A tryptophan on a loop stood out in this otherwise mostly helical site on UPF0102 protein DES45_104417, from Hyphomicrobiales. The binder was a nanobody. All structures and binding effects below came from computation, not experiment.

Target: MRNALERRRATFLRGLGAERVALLFLLMKGYRPLARRYAAAGGEIDLIVMRGDTIAFVEVKARGLMDDALAAITPAKRRRFSRAARAWLSRHPWAATKTWRADAVFVAPRRWPRHLPAAFELEMS

Starting nanobody: QVQLQESGGGLVQPGGSLRLSCAASGSISSILGMGWYRQAPGKQREQVATIFFDGSTDYADSVKGRFTISRDNAKNTVYLQMNSLKPEDTAVYYCNAFVLRSSDDILQSWGQGTQVTVSS

Predicted starting complex, target first:
């Protein structure tokens, strides 16, 4: 059965917001943060992180079911998200040579986070 | 405080195998995840493999299918089984732990490193 360690970890994670849980998970995978809650051009990106040659623009979804969370990343949301990503890239010329990716991180109560790389295509036009 | 001690490095021929060990001691109840990073001369330290407290794992693309991270909770030890080694795997390998502090901050704790050399 669970021990005090498992209870402490579960309590800690419940006390964090979904974005902080997502960031922690990505940090443990070797990503480093570039921005949080970046808003520009009428869109918003929850996290911008980098690992190796990849910059990931991350949408954090706090839903109970993954199918519902995926459906919530609508075409309109993708367009707004992509506008913000382009705005961020325009302000960071060094990033032009990196691989750009739109990721999702799913956070649900009492479940370990799930990271979906390349959850949708960035609209760069 | 968490202390990490690596072992198992050495010299091996291309195609060979090694198993690294990382024993954790101290405030181990605060560990959220453990993993391995490596640093070759003149290069930045890069993530190799991570194992989370729920047992799930993540690997760098360059080692997928060749390296396996695992954990023995009874010994508070994490292992990295490295198979099909290539000269490009030559580096100092560091054990790493993500440790929860009482202030809701996360610290990284690092071992001293163990040399892995893949050469004919």
């Amino acid at each position: 059965m669970r021990n005090a360690l498992e209870r402490r970890r579960a309590t800690f994670l419940r006390g964090l917001g979904a974005e902080r849980v997502a960031l922690l998970f990505l940090l443990m995978k070797g990503y480093r943060p570039l921005a949080r809650r970046y808003a520009a051009a009428g869109g918003e990106i929850d996290l911008i992180v980098m690992r190796g040659d990849t910059i990931a623009f991350v949408e954090v979804k706090a839903r109970g079911l993954m199918d519902d969370a995926l459906a919530a990343i609508t075409p309109a949301k993708r367009r707004r998200f992509s506008r913000a990503a382009r705005a961020w890239l325009s302000r960071h010329p060094w990033a032009a040579t990196k691989t750009w990716r739109a990721d999702a991180v799913f956070v649900a109560p009492r479940r370990w986070p799930r990271h979906l790389p390349a959850a949708f295509e960035l609209e760069m036009s | 405080q968490v202390q990490l001690q690596e072992s198992g490095g050495g010299l091996v021929q291309p195609g060979g195998s090694l198993r690294l060990s990382c024993a954790a001691s101290g405030s181990i109840s605060s560990i959220l995840g453990m993993g391995w990073y490596r640093q070759a001369p003149g290069k930045q330290r890069e993530q190799v493999a991570t194992i989370f407290f729920d047992g799930s794992t993540d690997y760098a693309d360059s080692v997928k299918g060749r390296f396996t991270i695992s954990r023995d909770n009874a010994k508070n030890t994490v292992y990295l089984q490295m198979n099909s080694l290539k000269p490009e795997d030559t580096a100092v390998y560091y054990c790493n732990a993500f440790v929860l502090r009482s202030s809701d901050d996360i610290l990284q704790s690092w071992g001293q490193g163990t040399q892995v050399t893949v050469s004919s």

Numbering runs sequentially along each chain, not by an antibody scheme. Swapped residues belong to the nanobody and the residues they touch to the target. Each mutant was made from, and compared with, the reference, meaning the best design up to that point.

The first mutant combined I31E in CDR1 with L100K in CDR3. I31 had hydrogen-bonded through its backbone to target R9, and L100 had rested on F12. Set against the reference, it was predicted to be a roughly equivalent binder. E31 made no lasting contact, while K100 touched F12 and L16, and nanobody S30 reached F12. Lysine's long hydrocarbon stem probably stood in for leucine.

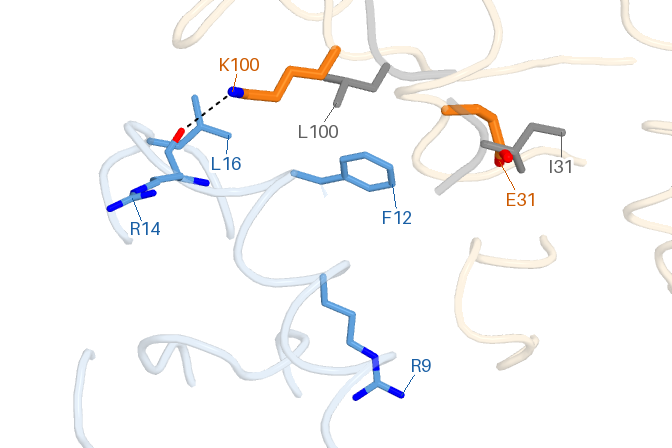
L100K and I31E near target R9, F12 and L16, with old side chains gray, new ones orange and target residues blue. The close-ups each come from a single predicted structure, whose polar contacts are dashed; the description keeps to bonds found in a majority of the models.

Next came I28T, D54A and F98R. I28 had grazed target R9, D54 in CDR2 had lain against W112, and F98 had covered L27 and M28. The predicted result for binding was a large loss relative to the reference. No reliable pose emerged. A charge on that greasy patch was a plausible cause, though the swaps were not separated.

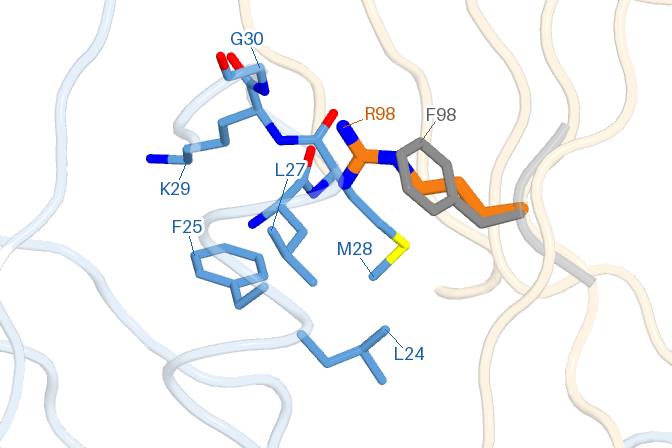
F98R overlaid on the reference pose, near target L24, L27 and M28.

S30E and L100W changed a serine with no stable contact and the leucine on target F12. The binder bearing them was predicted to stick about as well as the reference. W100 kept F12, E30 found no partner, and nanobody F53 picked up E6. Position 100 apparently had room for a big ring but little to gain from it.

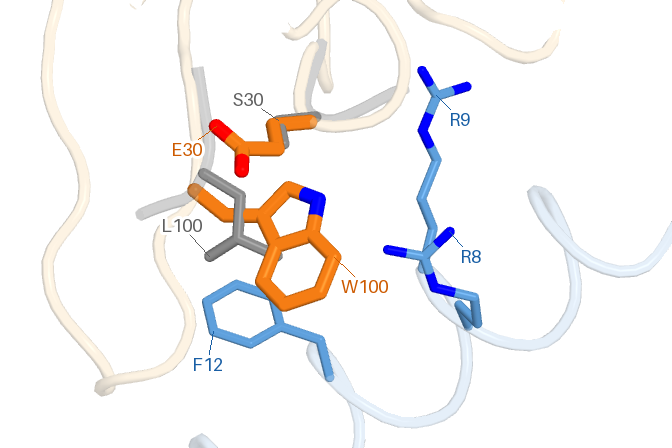
L100W and S30E near target R8, R9 and F12.

T50E replaced a CDR2 threonine that touched target M28 and hydrogen-bonded to its backbone, and F98L replaced the ring on L27 and M28. Together they produced a large loss in predicted binding, with no dependable pose. Glutamate may have sat badly beside a backbone carbonyl, or leucine may have covered too little of the patch.

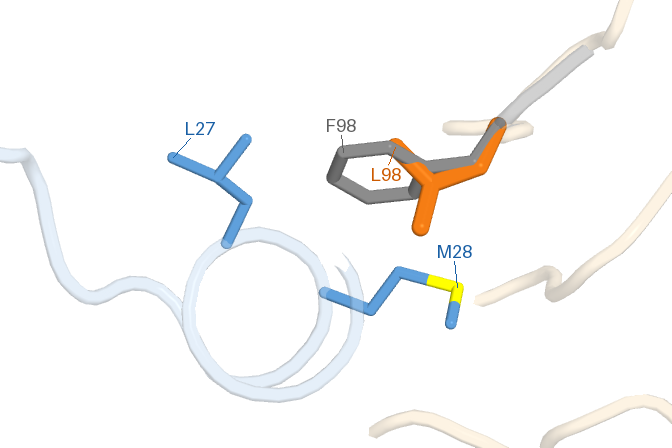
F98L overlaid on the reference pose, near target L27 and M28.

L32F was paired with D104K. L32 had touched target R9 and L24, while D104 had touched F12 and made a backbone hydrogen bond to R20. This mutant was a stronger predicted binder and became the reference. F32 spread across R9, F12, L13, L24 and M28, and K104 kept only the backbone bond. Better filling of a hydrophobic hollow seemed the likelier reason, although neither swap was tried alone.

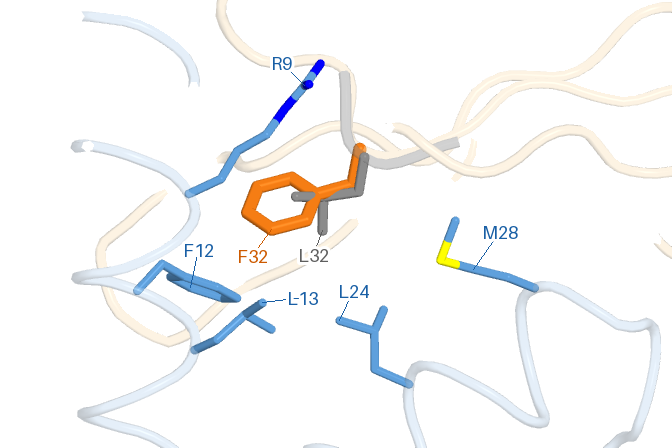
L32F among target R9, F12, L13, L24 and M28.

F32L took that ring back out of the hollow, and D58Y removed a CDR2 aspartate salt-bridged to target K29 and R51. Predicted binding fell far below the reference, and the complex could not be modelled reliably. Leucine had been workable in the starting design, so suspicion also fell on Y58.

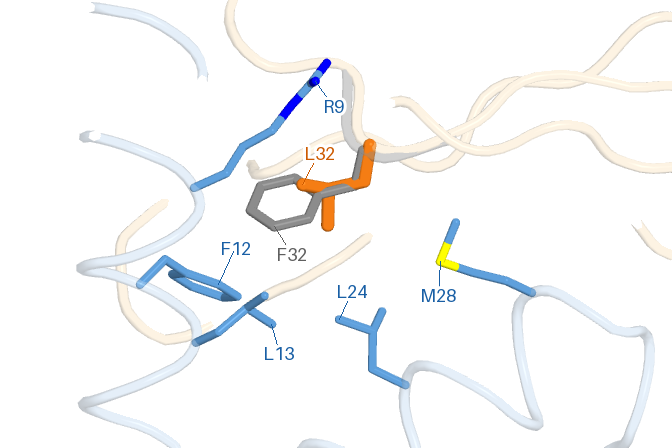
F32L overlaid on the reference pose, near target F12, L13, L24 and M28.

F32R, G33E and L100I altered the same ring, a glycine skimming target M28, and the leucine on F12. This binder was predicted to stick far worse than the reference and had no trustworthy pose. Burying two charges among hydrophobic side chains would be costly, which probably mattered more than the mild isoleucine swap.

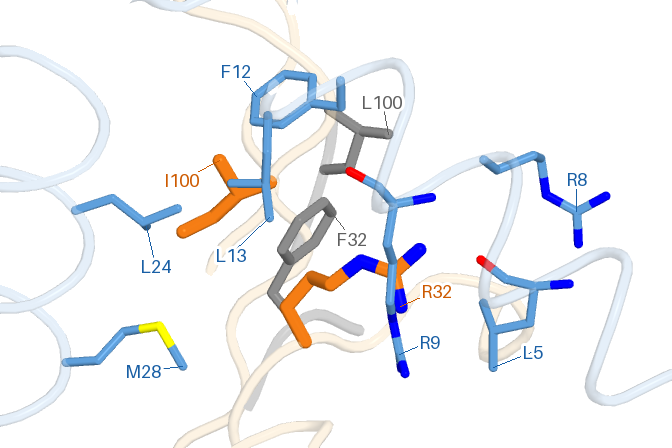
F32R and L100I overlaid on the reference pose, near target R9, F12, L24 and M28.

F52L and D54N both fell in CDR2, where F52 had contacted target F25, M28, K29 and W112, and D54 had leaned on W112. Introduced into the reference, they cut predicted binding sharply. The pose was too uncertain to show which swap had disturbed the fit.

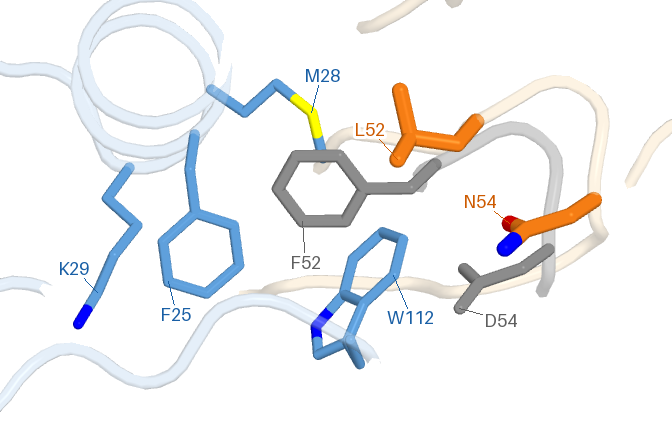
F52L and D54N near target F25, M28, K29 and W112.

L100F and S103Y replaced CDR3 residues that sat on and brushed target F12, respectively. The mutant was a roughly equivalent binder in the prediction. F100 stayed on F12, Y103 touched G15 and hydrogen-bonded to its backbone, and nanobody Y37 reached G30. These additions may have been too peripheral to count, and the reference stayed.

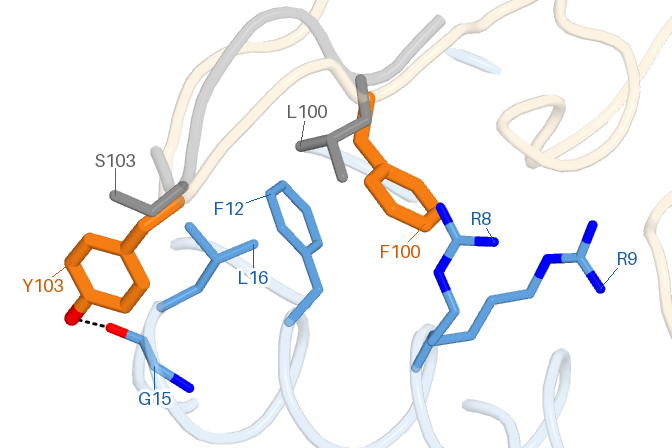
L100F and S103Y near target F12, G15 and L16.

Another mutant carried F32L, D58G and I106F, changing the ring in the hollow, the salt-bridging aspartate, and a CDR3 isoleucine on target F12 and L24. The computed result was a large loss of binding, without a credible pose. Shrinking residue 32, removing the salt bridges or crowding position 106 could each have contributed.

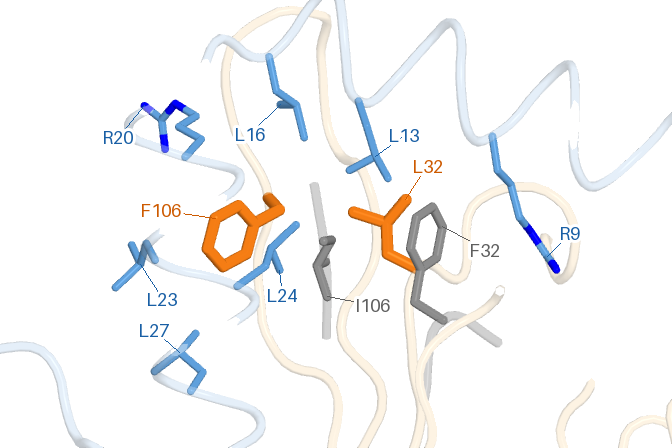
F32L and I106F near target L13, L23, L24 and L27.

D54N and I106K changed the aspartate beside target W112 and the isoleucine on F12 and L24. The binder bearing them was expected to stick far worse than the reference, and its placement was uncertain. Lysine likely suited that oily surface poorly, but D54N had now appeared in two large losses and could not be cleared.

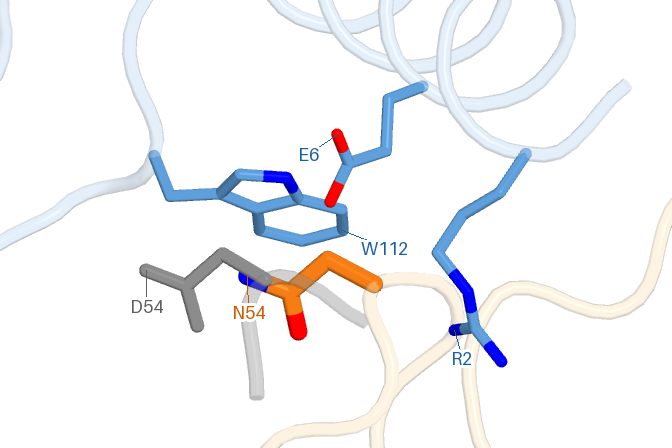
D54N near target R2, E6 and W112.

F52Y, D58G and I106L altered the ring between target F25 and W112, the partner of K29 and R51, and the isoleucine on F12 and L24. They produced a steep drop in predicted binding and no reliable pose. Two swaps were conservative, pointing tentatively to glycine, which offered neither charge nor surface.

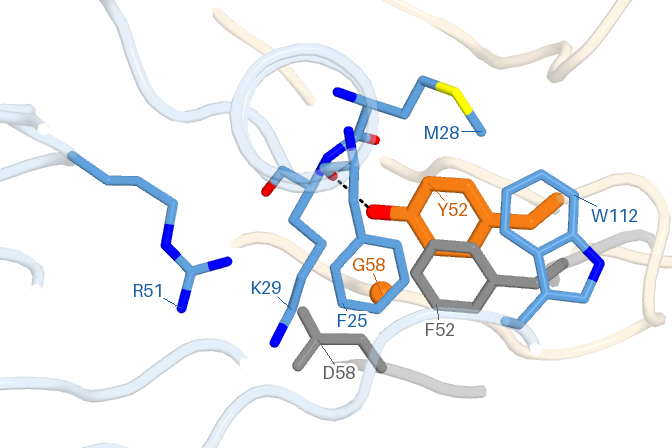
F52Y and D58G near target F25, K29, R51 and W112.

T50Y and F98V both replaced residues on target M28, with F98 also covering L27. The mutant was a far weaker predicted binder, with no dependable model of the complex. Tyrosine may have been too bulky at 50, or valine too short at 98.

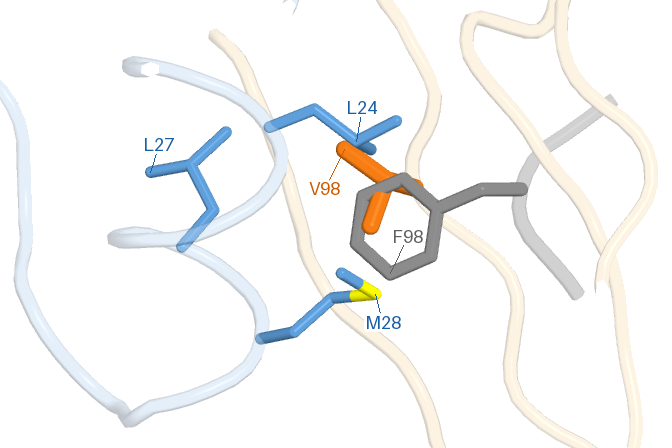
F98V near target L24, L27 and M28.

F98K and L100H put polar side chains where hydrophobic ones had met target L27, M28 and F12. The outcome for predicted binding was a large loss, and no pose could be trusted. Since position 100 had accepted quite varied residues, lysine at 98 was the likelier cause.

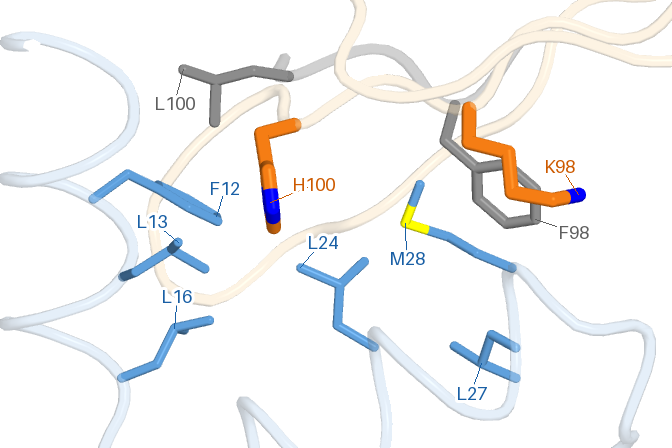
F98K and L100H overlaid on the reference pose, near target F12, L27 and M28.

F52A, F53Y and D58F all lay in CDR2. F52 had touched target F25, M28, K29 and W112, F53 had touched R9, L13 and W112, and D58 had paired with K29 and R51. This binder was predicted to stick far better and became the reference.

The pose shifted. A52 kept M28 and W112, Y53 added E6 and A10, and F58 lay across F25, M28 and K29. New hydrogen bonds joined nanobody D54 to W112, Q47 to the M28 backbone, and the I28 backbone to R9. Alanine may have made room for F58 to take over the F25 patch. That would fit the earlier losses, in which tyrosine at 58 still had F52 beside it, and leucine or tyrosine at 52 had no ring at 58, but no single swap could be credited.

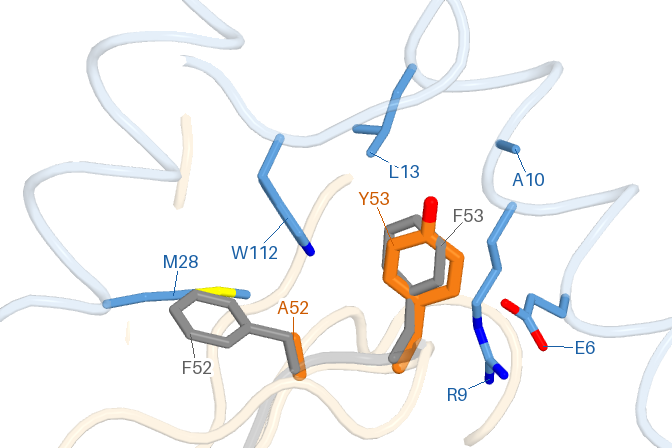
F53Y and F52A near target E6, R9, M28 and W112, with the previous binder overlaid on the mutant's pose.

Y53F removed the hydroxyl from the ring on target E6, R9, A10, L13 and W112, while D105Q replaced a CDR3 aspartate salt-bridged to R36. The pair produced a loss in predicted binding. F53 kept the same neighbors, but Q105 had no lasting partner. Nanobody F98 also lost L24, although K104 gained contact with G15 and R20. The missing salt bridge was the most visible explanation, without ruling out the hydroxyl.

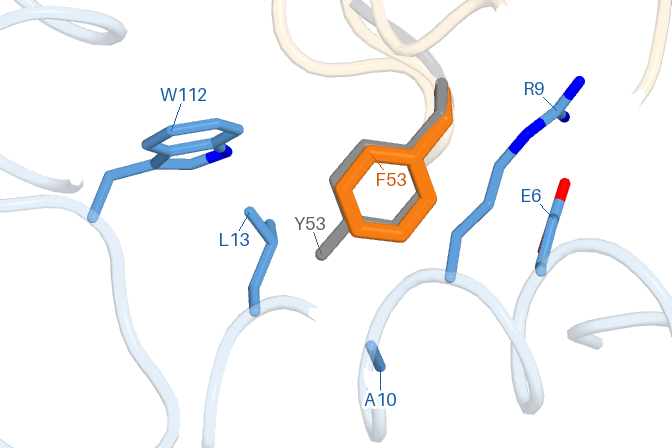
Y53F near target E6, R9, A10, L13 and W112.

S56T and K104G replaced residues that had only grazed target W112 and R20, respectively. The mutant was a stronger predicted binder and became the reference. T56 pressed against W112 and hydrogen-bonded to it, G104 skimmed L16 and R20, and nanobody T50 lost its bond to the M28 backbone. Threonine's extra methyl may have improved the fit, and dropping a lysine near an arginine may have eased repulsion.

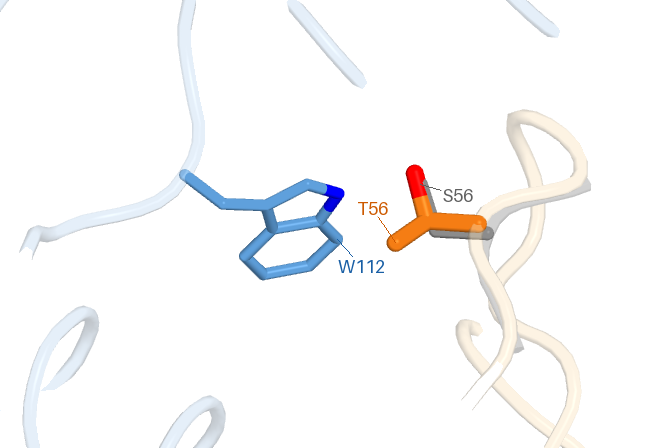
S56T beside target W112.

That mutant was the best overall, with a confidently modelled interface and far better predicted binding than the start. It carried L32F, F52A, F53Y, S56T, D58F and D104G.

Final nanobody: QVQLQESGGGLVQPGGSLRLSCAASGSISSIFGMGWYRQAPGKQREQVATIAYDGTTFYADSVKGRFTISRDNAKNTVYLQMNSLKPEDTAVYYCNAFVLRSSGDILQSWGQGTQVTVSS

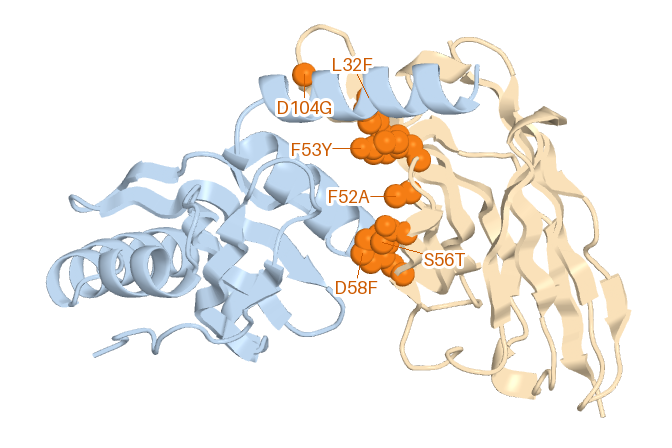
The final complex, with the target pale blue, the nanobody pale orange and side chains that differ from the start as orange spheres.

The predictions favored aromatic rings on this target's hydrophobic surfaces: nanobody F32 on R9, F12 and L13, F98 on L24, L27 and M28, and F58 on F25, M28 and K29, the last paired with a small A52. Around target W112 they favored Y53 plus the short hydrogen-bonding side chains of D54 and T56. They also supported keeping T50 on M28, I106 on the target's leucines and an acid at 105, while position 100 was permissive and 104 needed no side chain. The swaps to avoid, all judged in combination with others, were charges at 32, 33, 50, 98 or 106, smaller residues at 32 or 98, and glycine at 58.